Substitutions in an antibody Fv against an NrdH-redoxin

The target was an NrdH-redoxin from Thermoplasmata, and the binder was an antibody Fv, a heavy and a light variable domain. Residues were numbered sequentially along each chain, not by an antibody scheme.

Target sequence: MLRTDEVLSAKPLGEDGFSTGSSKVVIYTSEGCPWCARTKQYLKSKGVSFKEINVSKNPAAIQDMIRVSGQTGTPVTVIKGQAVVGFDTARLDALLG

Starting design: VH: QVQLVESGAEVKKPGSSVKVSCKASGGSSSYGIISWVRQAPGRGLEWMGRFDSFMGTANYAQNFPGRVTITADKSTSTVYMELRSLTSDDTAVYYCARLGDDLGLDVWGQGTMVTVSS VL: AIRMTQSPSTLSASVGDRVTITCRASQTIENYLAWYQQKPGKAPKLLIYDASSLQSGVPSRFSGSGSGTEFTLTISSLQPDDFATYYCQQEDYNTPSTFGQGTRLEIK

Structure prediction before any mutation:
Amino acid sequence: MLRTDEVLSAKPLGEDGFSTGSSKVVIYTSEGCPWCARTKQYLKSKGVSFKEINVSKNPAAIQDMIRVSGQTGTPVTVIKGQAVVGFDTARLDALLG
Amino acid sequence: QVQLVESGAEVKKPGSSVKVSCKASGGSSSYGIISWVRQAPGRGLEWMGRFDSFMGTANYAQNFPGRVTITADKSTSTVYMELRSLTSDDTAVYYCARLGDDLGLDVWGQGTMVTVSS
Amino acid sequence: AIRMTQSPSTLSASVGDRVTITCRASQTIENYLAWYQQKPGKAPKLLIYDASSLQSGVPSRFSGSGSGTEFTLTISSLQPDDFATYYCQQEDYNTPSTFGQGTRLEIK
């Protein structure tokens, strides 16, 4: 792991796992979820890059989704560490900037 | 290919309740999001409510205040619509329909006729 | 709730005609609008989603347009199979969905 093996004065890289200089956006989705599809379409229309985590294909991610959102439903969009539950364009816009 | 099969026709007395079932089969997810839509004879389509299996929530039309409950049984892939305090104005065909990824009701049940008469 | 108003309520036309049906929303619904066709004794059939996208298996003579509050369904050359009632519907995540009152398309 990159963080654990660097010289002490060189702190780890950013924690988001994405390219340097971009805001991390993660969307948790389920297979066949219409509002998940619509939320991805909305983010794309705003020029927002995002990582998709399909919890139907990766059930282990469900616990992370519950931790960040406090509930089990999809979609959950995480922007700047804050969870947006469902298709909520007003809140998405507010967090995107 | 998702298919929706509704329960059979019902004849009810005023003041009673009716519970219509909608069983989904096929597809990789069970029933997804199911809407209930009714149509009185010679009248238009009237949206009643929906159940979203991805969120585990229901939403209801405002013109049925306190009279409609939509529930689901995930183990049987069945969604239920209960309409209480029936009057003759509730005589209609009751459809269930699935909301597709494109946000249209792309699969419909065959409809359940509910007749409310004394 | 968002009111959806269709016009006309009834439309008489001949085979081969171009017909247009209008749907107006009481507030903006962006492009979250669907069109349905219904024949007597049958469940409705989805024609158009996202205001302008044609559902698979629907003939190309059907088209939809509009955004915001004003939407149209157009049939470019009316066929005998197209005599039916047409409904628009808005769909939203957090609020109740609504249908327009319908437009009956009759043979002249």

NrdH-redoxins are small redox proteins that supply electrons to ribonucleotide reductase. The site lay around the target's Cys33. It comprised the loop Ser30 to Cys33, the start of the following helix (Pro34, Trp35, Ala37 and Arg38), the loop from Gln71 to Pro75, and the stretch Val85, Gly86 and Phe87. Most of this surface was nonpolar or uncharged, with Arg38 supplying a positive charge at one side and Glu31 a negative one.

In the starting design, heavy Phe54 lay against Ser30, Gly32, Cys33 and Pro34 of the target, and its backbone hydrogen-bonded with that of Thr74. Heavy Met55 covered Gly73, Thr74 and Val85. Heavy Ile33 met Pro34, heavy Leu99 met Trp35, and heavy Leu103 touched Pro34, Trp35 and Arg38. From the light chain, Tyr93 rested on Trp35, Gly86 and Phe87, Tyr32 on Arg38 and Phe87, and Asp50 formed a salt bridge with Arg38.

The structures were computed models, and each outcome was a prediction of how binding would change, not a measurement. Each trial was compared with the working design, the best found so far, which at first was the starting design.

Trial 1 made the substitution Tyr93Val in the third CDR loop of the light chain. Predicted affinity was far lower, and the working design stayed as it was. Tyr93 had lain across the target's Trp35, Gly86 and Phe87; Val93 still reached Trp35 and Phe87 but lost Gly86. The likely reason is that valine is smaller and has no aromatic ring to set against two aromatic target residues.

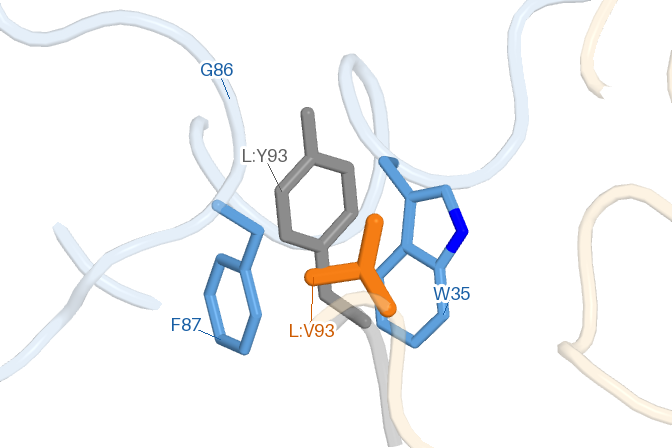
Light Tyr93Val, with the old side chain in gray, the new one in orange and the target's Trp35, Gly86 and Phe87 in blue. Here and below, any dashes link polar atoms that lie close in one sampled model; some don't hold up in repeat predictions, and the text doesn't count them.

Trial 2 made the substitution Gly56Asp in the second CDR loop of the heavy chain. It was predicted to be tolerated, with no clear change, and was not carried forward. Neither Gly56 nor Asp56 held a steady contact with the target, which fits the small effect: a charge placed there had no close partner to help or to offend.

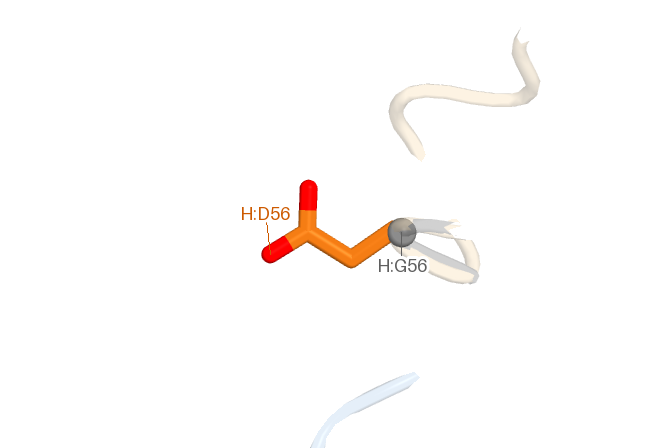
Heavy Gly56Asp, at a position with no target residue close enough to be drawn.

Trial 3 turned to heavy Phe54, two residues earlier in the same loop, with the substitution Phe54Gln. The result was a large predicted loss, and the working design was kept. Phe54 had filled the surface formed by Ser30, Gly32, Cys33 and Pro34. With Gln54 the modelling gave no pose reliable enough for contacts to be read. A polar amide in place of a nonpolar ring probably suits this surface poorly.

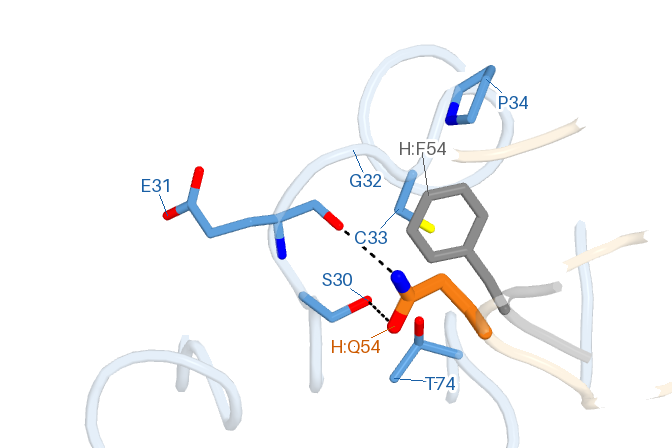
Heavy Phe54Gln, with the target's Ser30, Glu31, Gly32, Cys33, Pro34 and Thr74.

Trial 4 made the substitution Ala58Thr, also in the second heavy CDR. It ranked higher than the working design and was carried forward. Neither Ala58 nor Thr58 steadily touched the target, so the contacts do not explain the predicted gain. Any benefit would have to be indirect, and the model does not show how it arose.

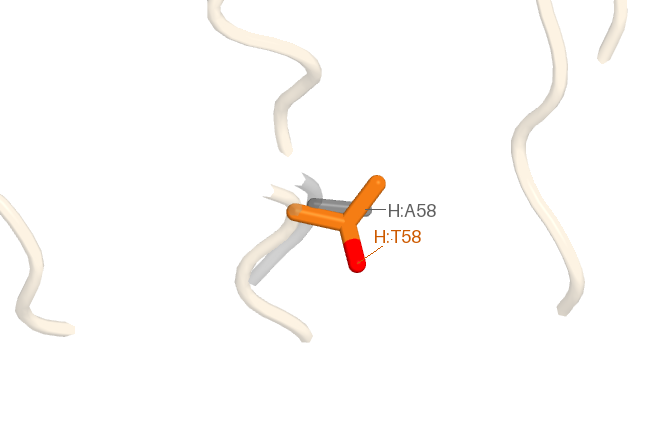
Heavy Ala58Thr, with the old binder laid onto the new pose and no target residue close enough to be drawn.

Trial 5 made the substitution Phe54Leu in the heavy chain, now alongside Thr58. Predicted affinity was again far lower, and the working design did not change. As with glutamine, no dependable pose emerged, so the new contacts cannot be described. Leucine is nonpolar like phenylalanine, which suggests that greasiness alone was not enough and that the flat aromatic ring mattered.

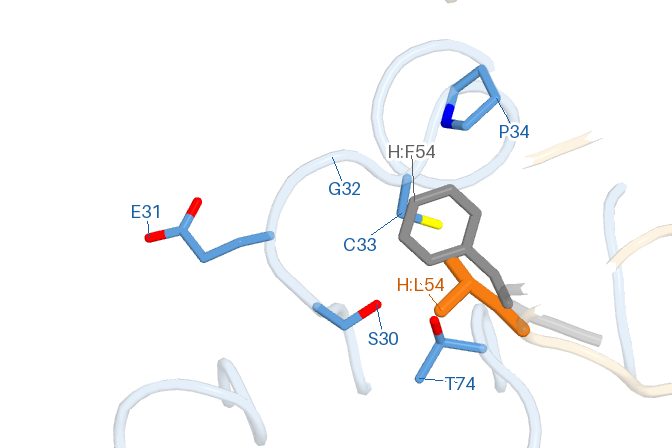
Heavy Phe54Leu, with the target's Ser30, Glu31, Gly32, Cys33, Pro34 and Thr74.

Trial 6 made the substitution Asp101Met in the third CDR loop of the heavy chain. It was predicted to be advantageous and became part of the working design. Asp101 had only grazed Gly32, Cys33 and Pro34, whereas Met101 lay firmly against all three. Heavy Met55 also gained contact with Val85, and heavy Leu99 with Trp35. A plausible reason is that a nonpolar side chain suits this patch better than a charged one, which gains little from neighbors that carry no charge.

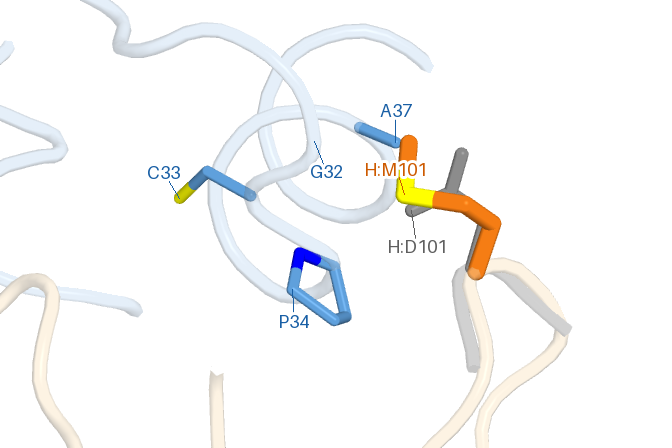
Heavy Asp101Met, with the target's Gly32, Cys33, Pro34 and Ala37.

Trial 7 returned to light position 93 with the substitution Tyr93Leu. The modelled interaction became weaker, a plain loss though not so severe a one as valine's, and tyrosine was retained. Leu93 touched the same three residues as Tyr93, namely Trp35, Gly86 and Phe87, and heavy Met55 even gained contact with Gly86. A list of neighbors therefore does not account for the loss. Since leucine fills more space than valine but also lacks a ring, the missing aromatic character is the likeliest cause.

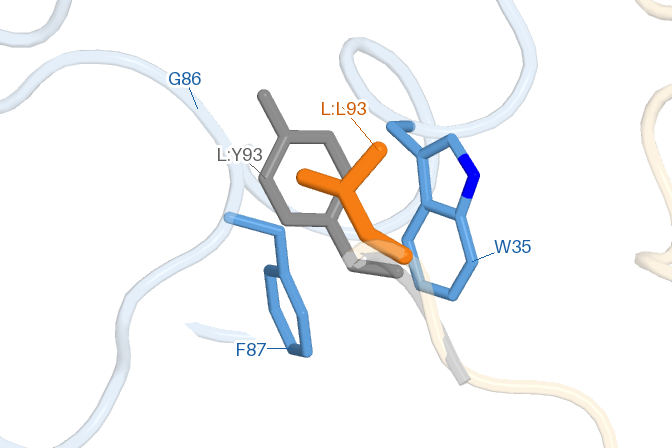
Light Tyr93Leu, with the target's Trp35, Gly86 and Phe87.

Trial 8 made the substitution Met101Phe in the heavy chain. This brought a large predicted loss, and Met101 stayed. Phe101 met the same target residues, Gly32, Cys33 and Pro34, but light Tyr32 lost its contact with Arg38 on the far side of the interface. Phenylalanine is nonpolar too, so polarity cannot be the reason; its bulkier, more rigid ring may have fitted less well than methionine's flexible chain.

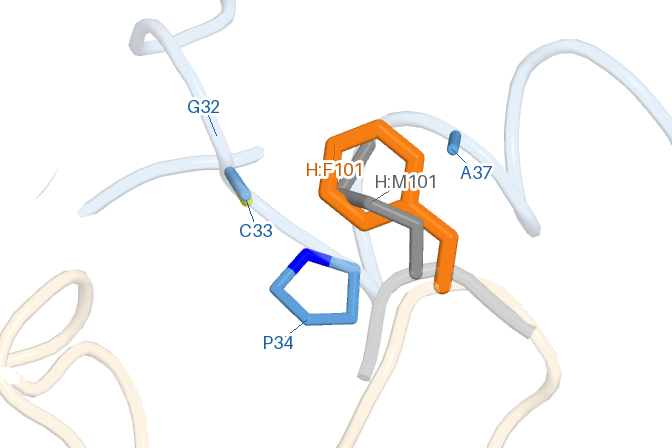
Heavy Met101Phe, with the target's Gly32, Cys33, Pro34 and Ala37.

Trial 9 made the substitution Asp102Tyr, next along the same heavy-chain loop. It ranked level with the working design and was not adopted. Both Asp102 and Tyr102 made only glancing contact with the target's Arg38, while heavy Leu99 gained contact with Pro34. Asp102 had evidently drawn little from its charge, since replacing it with a neutral side chain cost nothing clear.

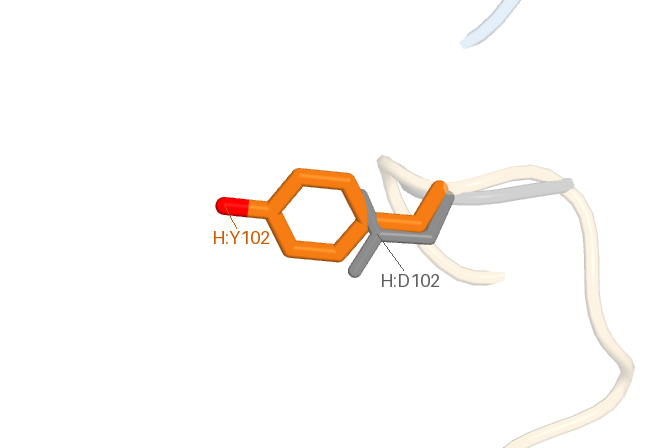
Heavy Asp102Tyr, with no target residue close enough to be drawn.

Trial 10 made the substitution Ile33Tyr in the first CDR loop of the heavy chain. Predicted affinity fell by a large margin, and Ile33 remained. Ile33 had touched only Pro34; Tyr33 reached Gly32, Cys33, Pro34 and Trp35. The whole pose shifted, however, and heavy Phe54 lost Gly32, Cys33 and Pro34. Heavy Arg50 gained contact with Trp35 and heavy Met55 with Thr72. The larger side chain probably took space that Phe54 had occupied, so its own new contacts came at a neighbor's expense.

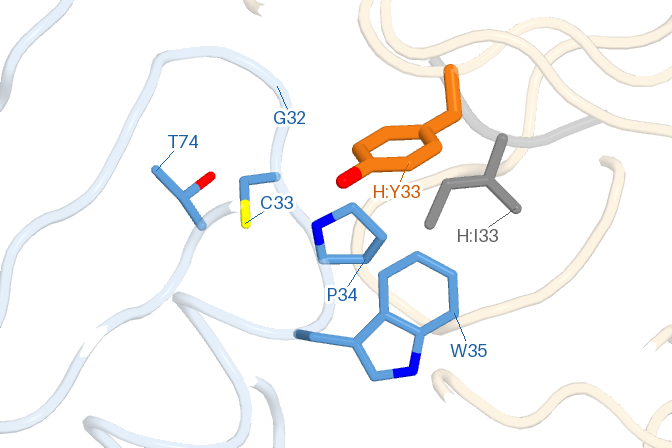
Heavy Ile33Tyr, with the target's Gly32, Cys33, Pro34, Trp35 and Thr74.

Trial 11 made the substitution Asp92Asn in the third light-chain CDR, beside Tyr93. It was predicted to be advantageous, and Asn92 entered the working design. Asp92 had made slight contact with Trp35; Asn92 did the same and also brushed Phe87. Elsewhere, heavy Met55 lost Val85 and heavy Leu99 lost Trp35, so the contacts alone do not explain the gain. Removing a negative charge beside two aromatic residues may have helped.

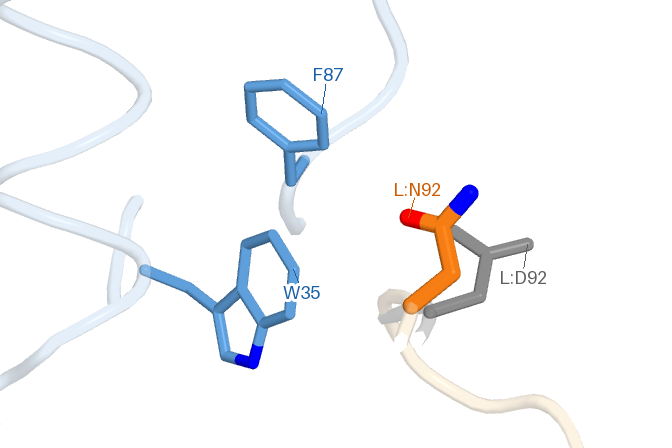
Light Asp92Asn, with the target's Trp35 and Phe87.

Trial 12 made the substitution Met55Tyr in the second heavy CDR. The modelled interaction was weaker, and Met55 was kept. This happened although Tyr55 touched many more residues: Met55 had covered Gly73 and Thr74, while Tyr55 added Gln71, Pro75, Val85 and Gly86, and its side chain hydrogen-bonded to the backbone of Thr74, Pro75 and Gly86. At the same time, the backbone hydrogen bond between heavy Phe54 and Thr74 disappeared. The bulkier residue may have disturbed its neighbor, though the contacts do not settle the matter.

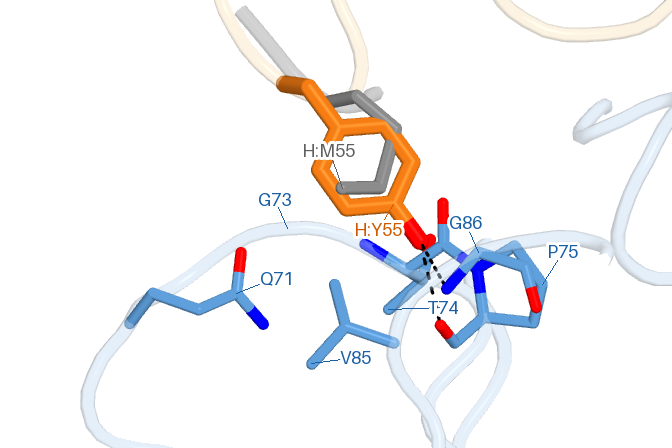
Heavy Met55Tyr, with the target's Gln71, Gly73, Thr74, Pro75, Val85 and Gly86.

Trial 13 made the substitution Asp50Glu in the second CDR loop of the light chain. It was predicted to be tolerated, with affinity about unchanged, and Asp50 stayed. Both side chains formed a salt bridge with the target's Arg38. Glutamate carries the same charge on a slightly longer chain, so a similar result is what simple chemistry would suggest.

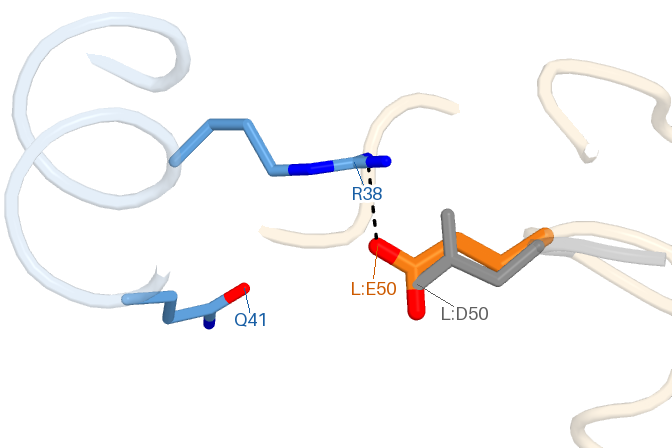
Light Asp50Glu, with the target's Arg38 and Gln41.

Trial 14 made the substitution Asp50Ser at the same position. Again there was no clear predicted change, and the working design was left alone. Ser50 had no steady contact with the target, so the salt bridge was gone, but light Tyr32 gained a hydrogen bond to Arg38. That new bond may have made up for the lost one; alternatively, the salt bridge was worth little from the outset.

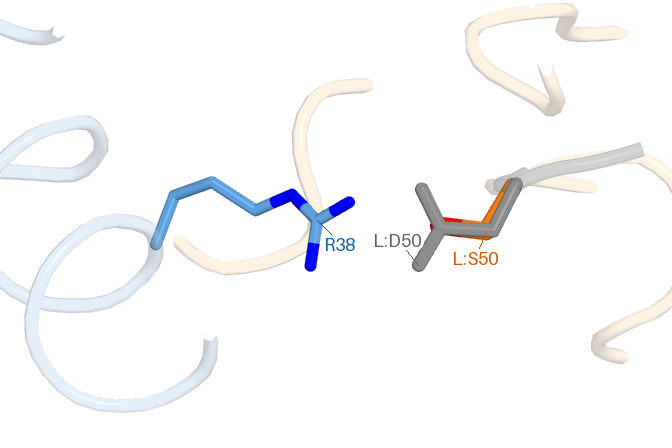
Light Asp50Ser, with the target's Arg38.

Trial 15 made the substitution Asn92Ile in the light chain. It ranked about equal to the working design and was not carried forward. Ile92 grazed Trp35 but no longer Phe87. Around it, heavy Met55 gained Gly86, light Tyr32 gained Trp35, and the backbone of heavy Asp102 hydrogen-bonded to Arg38, while heavy Leu103 lost Pro34. Isoleucine, like asparagine, is uncharged, which agrees with the idea that the absence of charge counted for more here than the particular side chain.

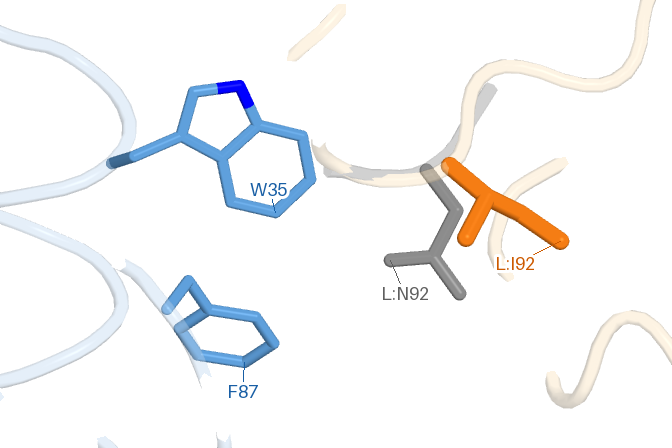
Light Asn92Ile, with the target's Trp35 and Phe87.

Trial 16 made the substitution Phe54Tyr in the heavy chain. Predicted affinity was about the same, and phenylalanine was retained. Tyr54 kept every contact of Phe54, including the backbone hydrogen bond with Thr74, and its side chain added a hydrogen bond to the backbone of Gly32. Heavy Leu103, however, lost Pro34. Keeping the aromatic ring probably explains why this change was tolerated; the extra hydrogen bond brought no clear benefit.

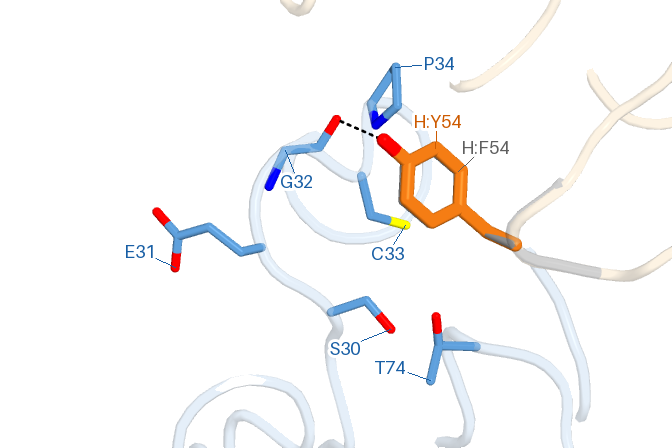
Heavy Phe54Tyr, with the target's Ser30, Glu31, Gly32, Cys33, Pro34 and Thr74.

Trial 17 repeated the substitution Phe54Leu, this time with Met101 and Asn92 also in place. The predicted loss was large once more, and Phe54 was kept. Here the pose could be read: Leu54 held the backbone hydrogen bond with Thr74 but touched only Cys33, losing Ser30, Gly32 and Pro34. Heavy Leu99 gained Trp35, which did not make up the difference. Leucine's smaller, ringless side chain probably left much of this surface uncovered.

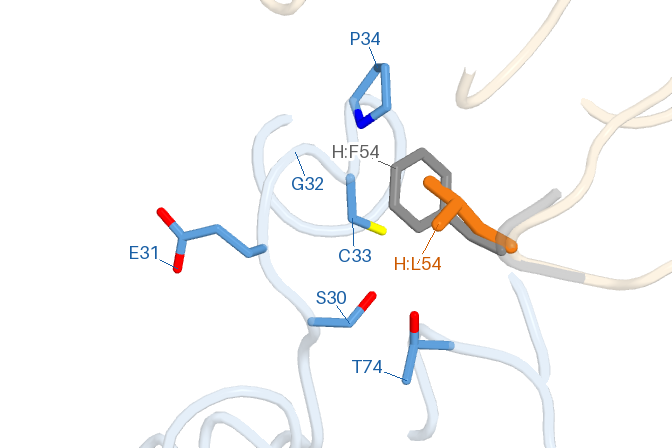
Heavy Phe54Leu in the later working design, with the target's Ser30, Glu31, Gly32, Cys33, Pro34 and Thr74.

The best design overall was therefore the starting one with three substitutions: heavy Ala58Thr, heavy Asp101Met and light Asp92Asn. Together they gave a large predicted gain over the start, and the model of the complex was a confident one.

Final design: VH: QVQLVESGAEVKKPGSSVKVSCKASGGSSSYGIISWVRQAPGRGLEWMGRFDSFMGTTNYAQNFPGRVTITADKSTSTVYMELRSLTSDDTAVYYCARLGMDLGLDVWGQGTMVTVSS VL: AIRMTQSPSTLSASVGDRVTITCRASQTIENYLAWYQQKPGKAPKLLIYDASSLQSGVPSRFSGSGSGTEFTLTISSLQPDDFATYYCQQENYNTPSTFGQGTRLEIK

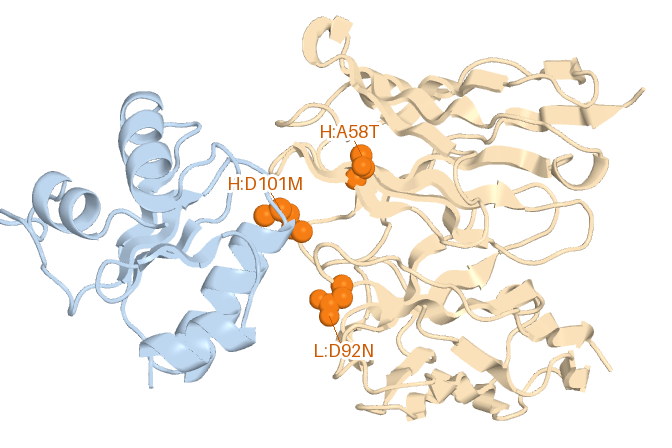
The whole final complex, with the target in pale blue, the binder in pale orange and the side chains that differ from the start as orange spheres.

Taken together, the predictions favor a binder that sets an aromatic side chain at heavy position 54 against Ser30, Gly32, Cys33 and Pro34. Phenylalanine and tyrosine served about equally there, while leucine and glutamine were heavily penalized. They also favor tyrosine at light position 93, facing Trp35, Gly86 and Phe87, over leucine and, still more, over valine. Between these two anchors, mid-sized nonpolar side chains did best: isoleucine at heavy 33 and methionine at heavy 55 and 101. Larger aromatic residues at those three positions ranked lower, even when they touched as much of the target or more, so extra contact is no reliable guide if it crowds a neighbor. Negative charge is best avoided at heavy 101, and probably at light 92, where asparagine and isoleucine ranked alike. The salt bridge from light Asp50 to Arg38 appears optional, since serine did as well. Heavy 56 and 102 tolerated the changes tried, and threonine at heavy 58 was favored for reasons the contacts do not reveal.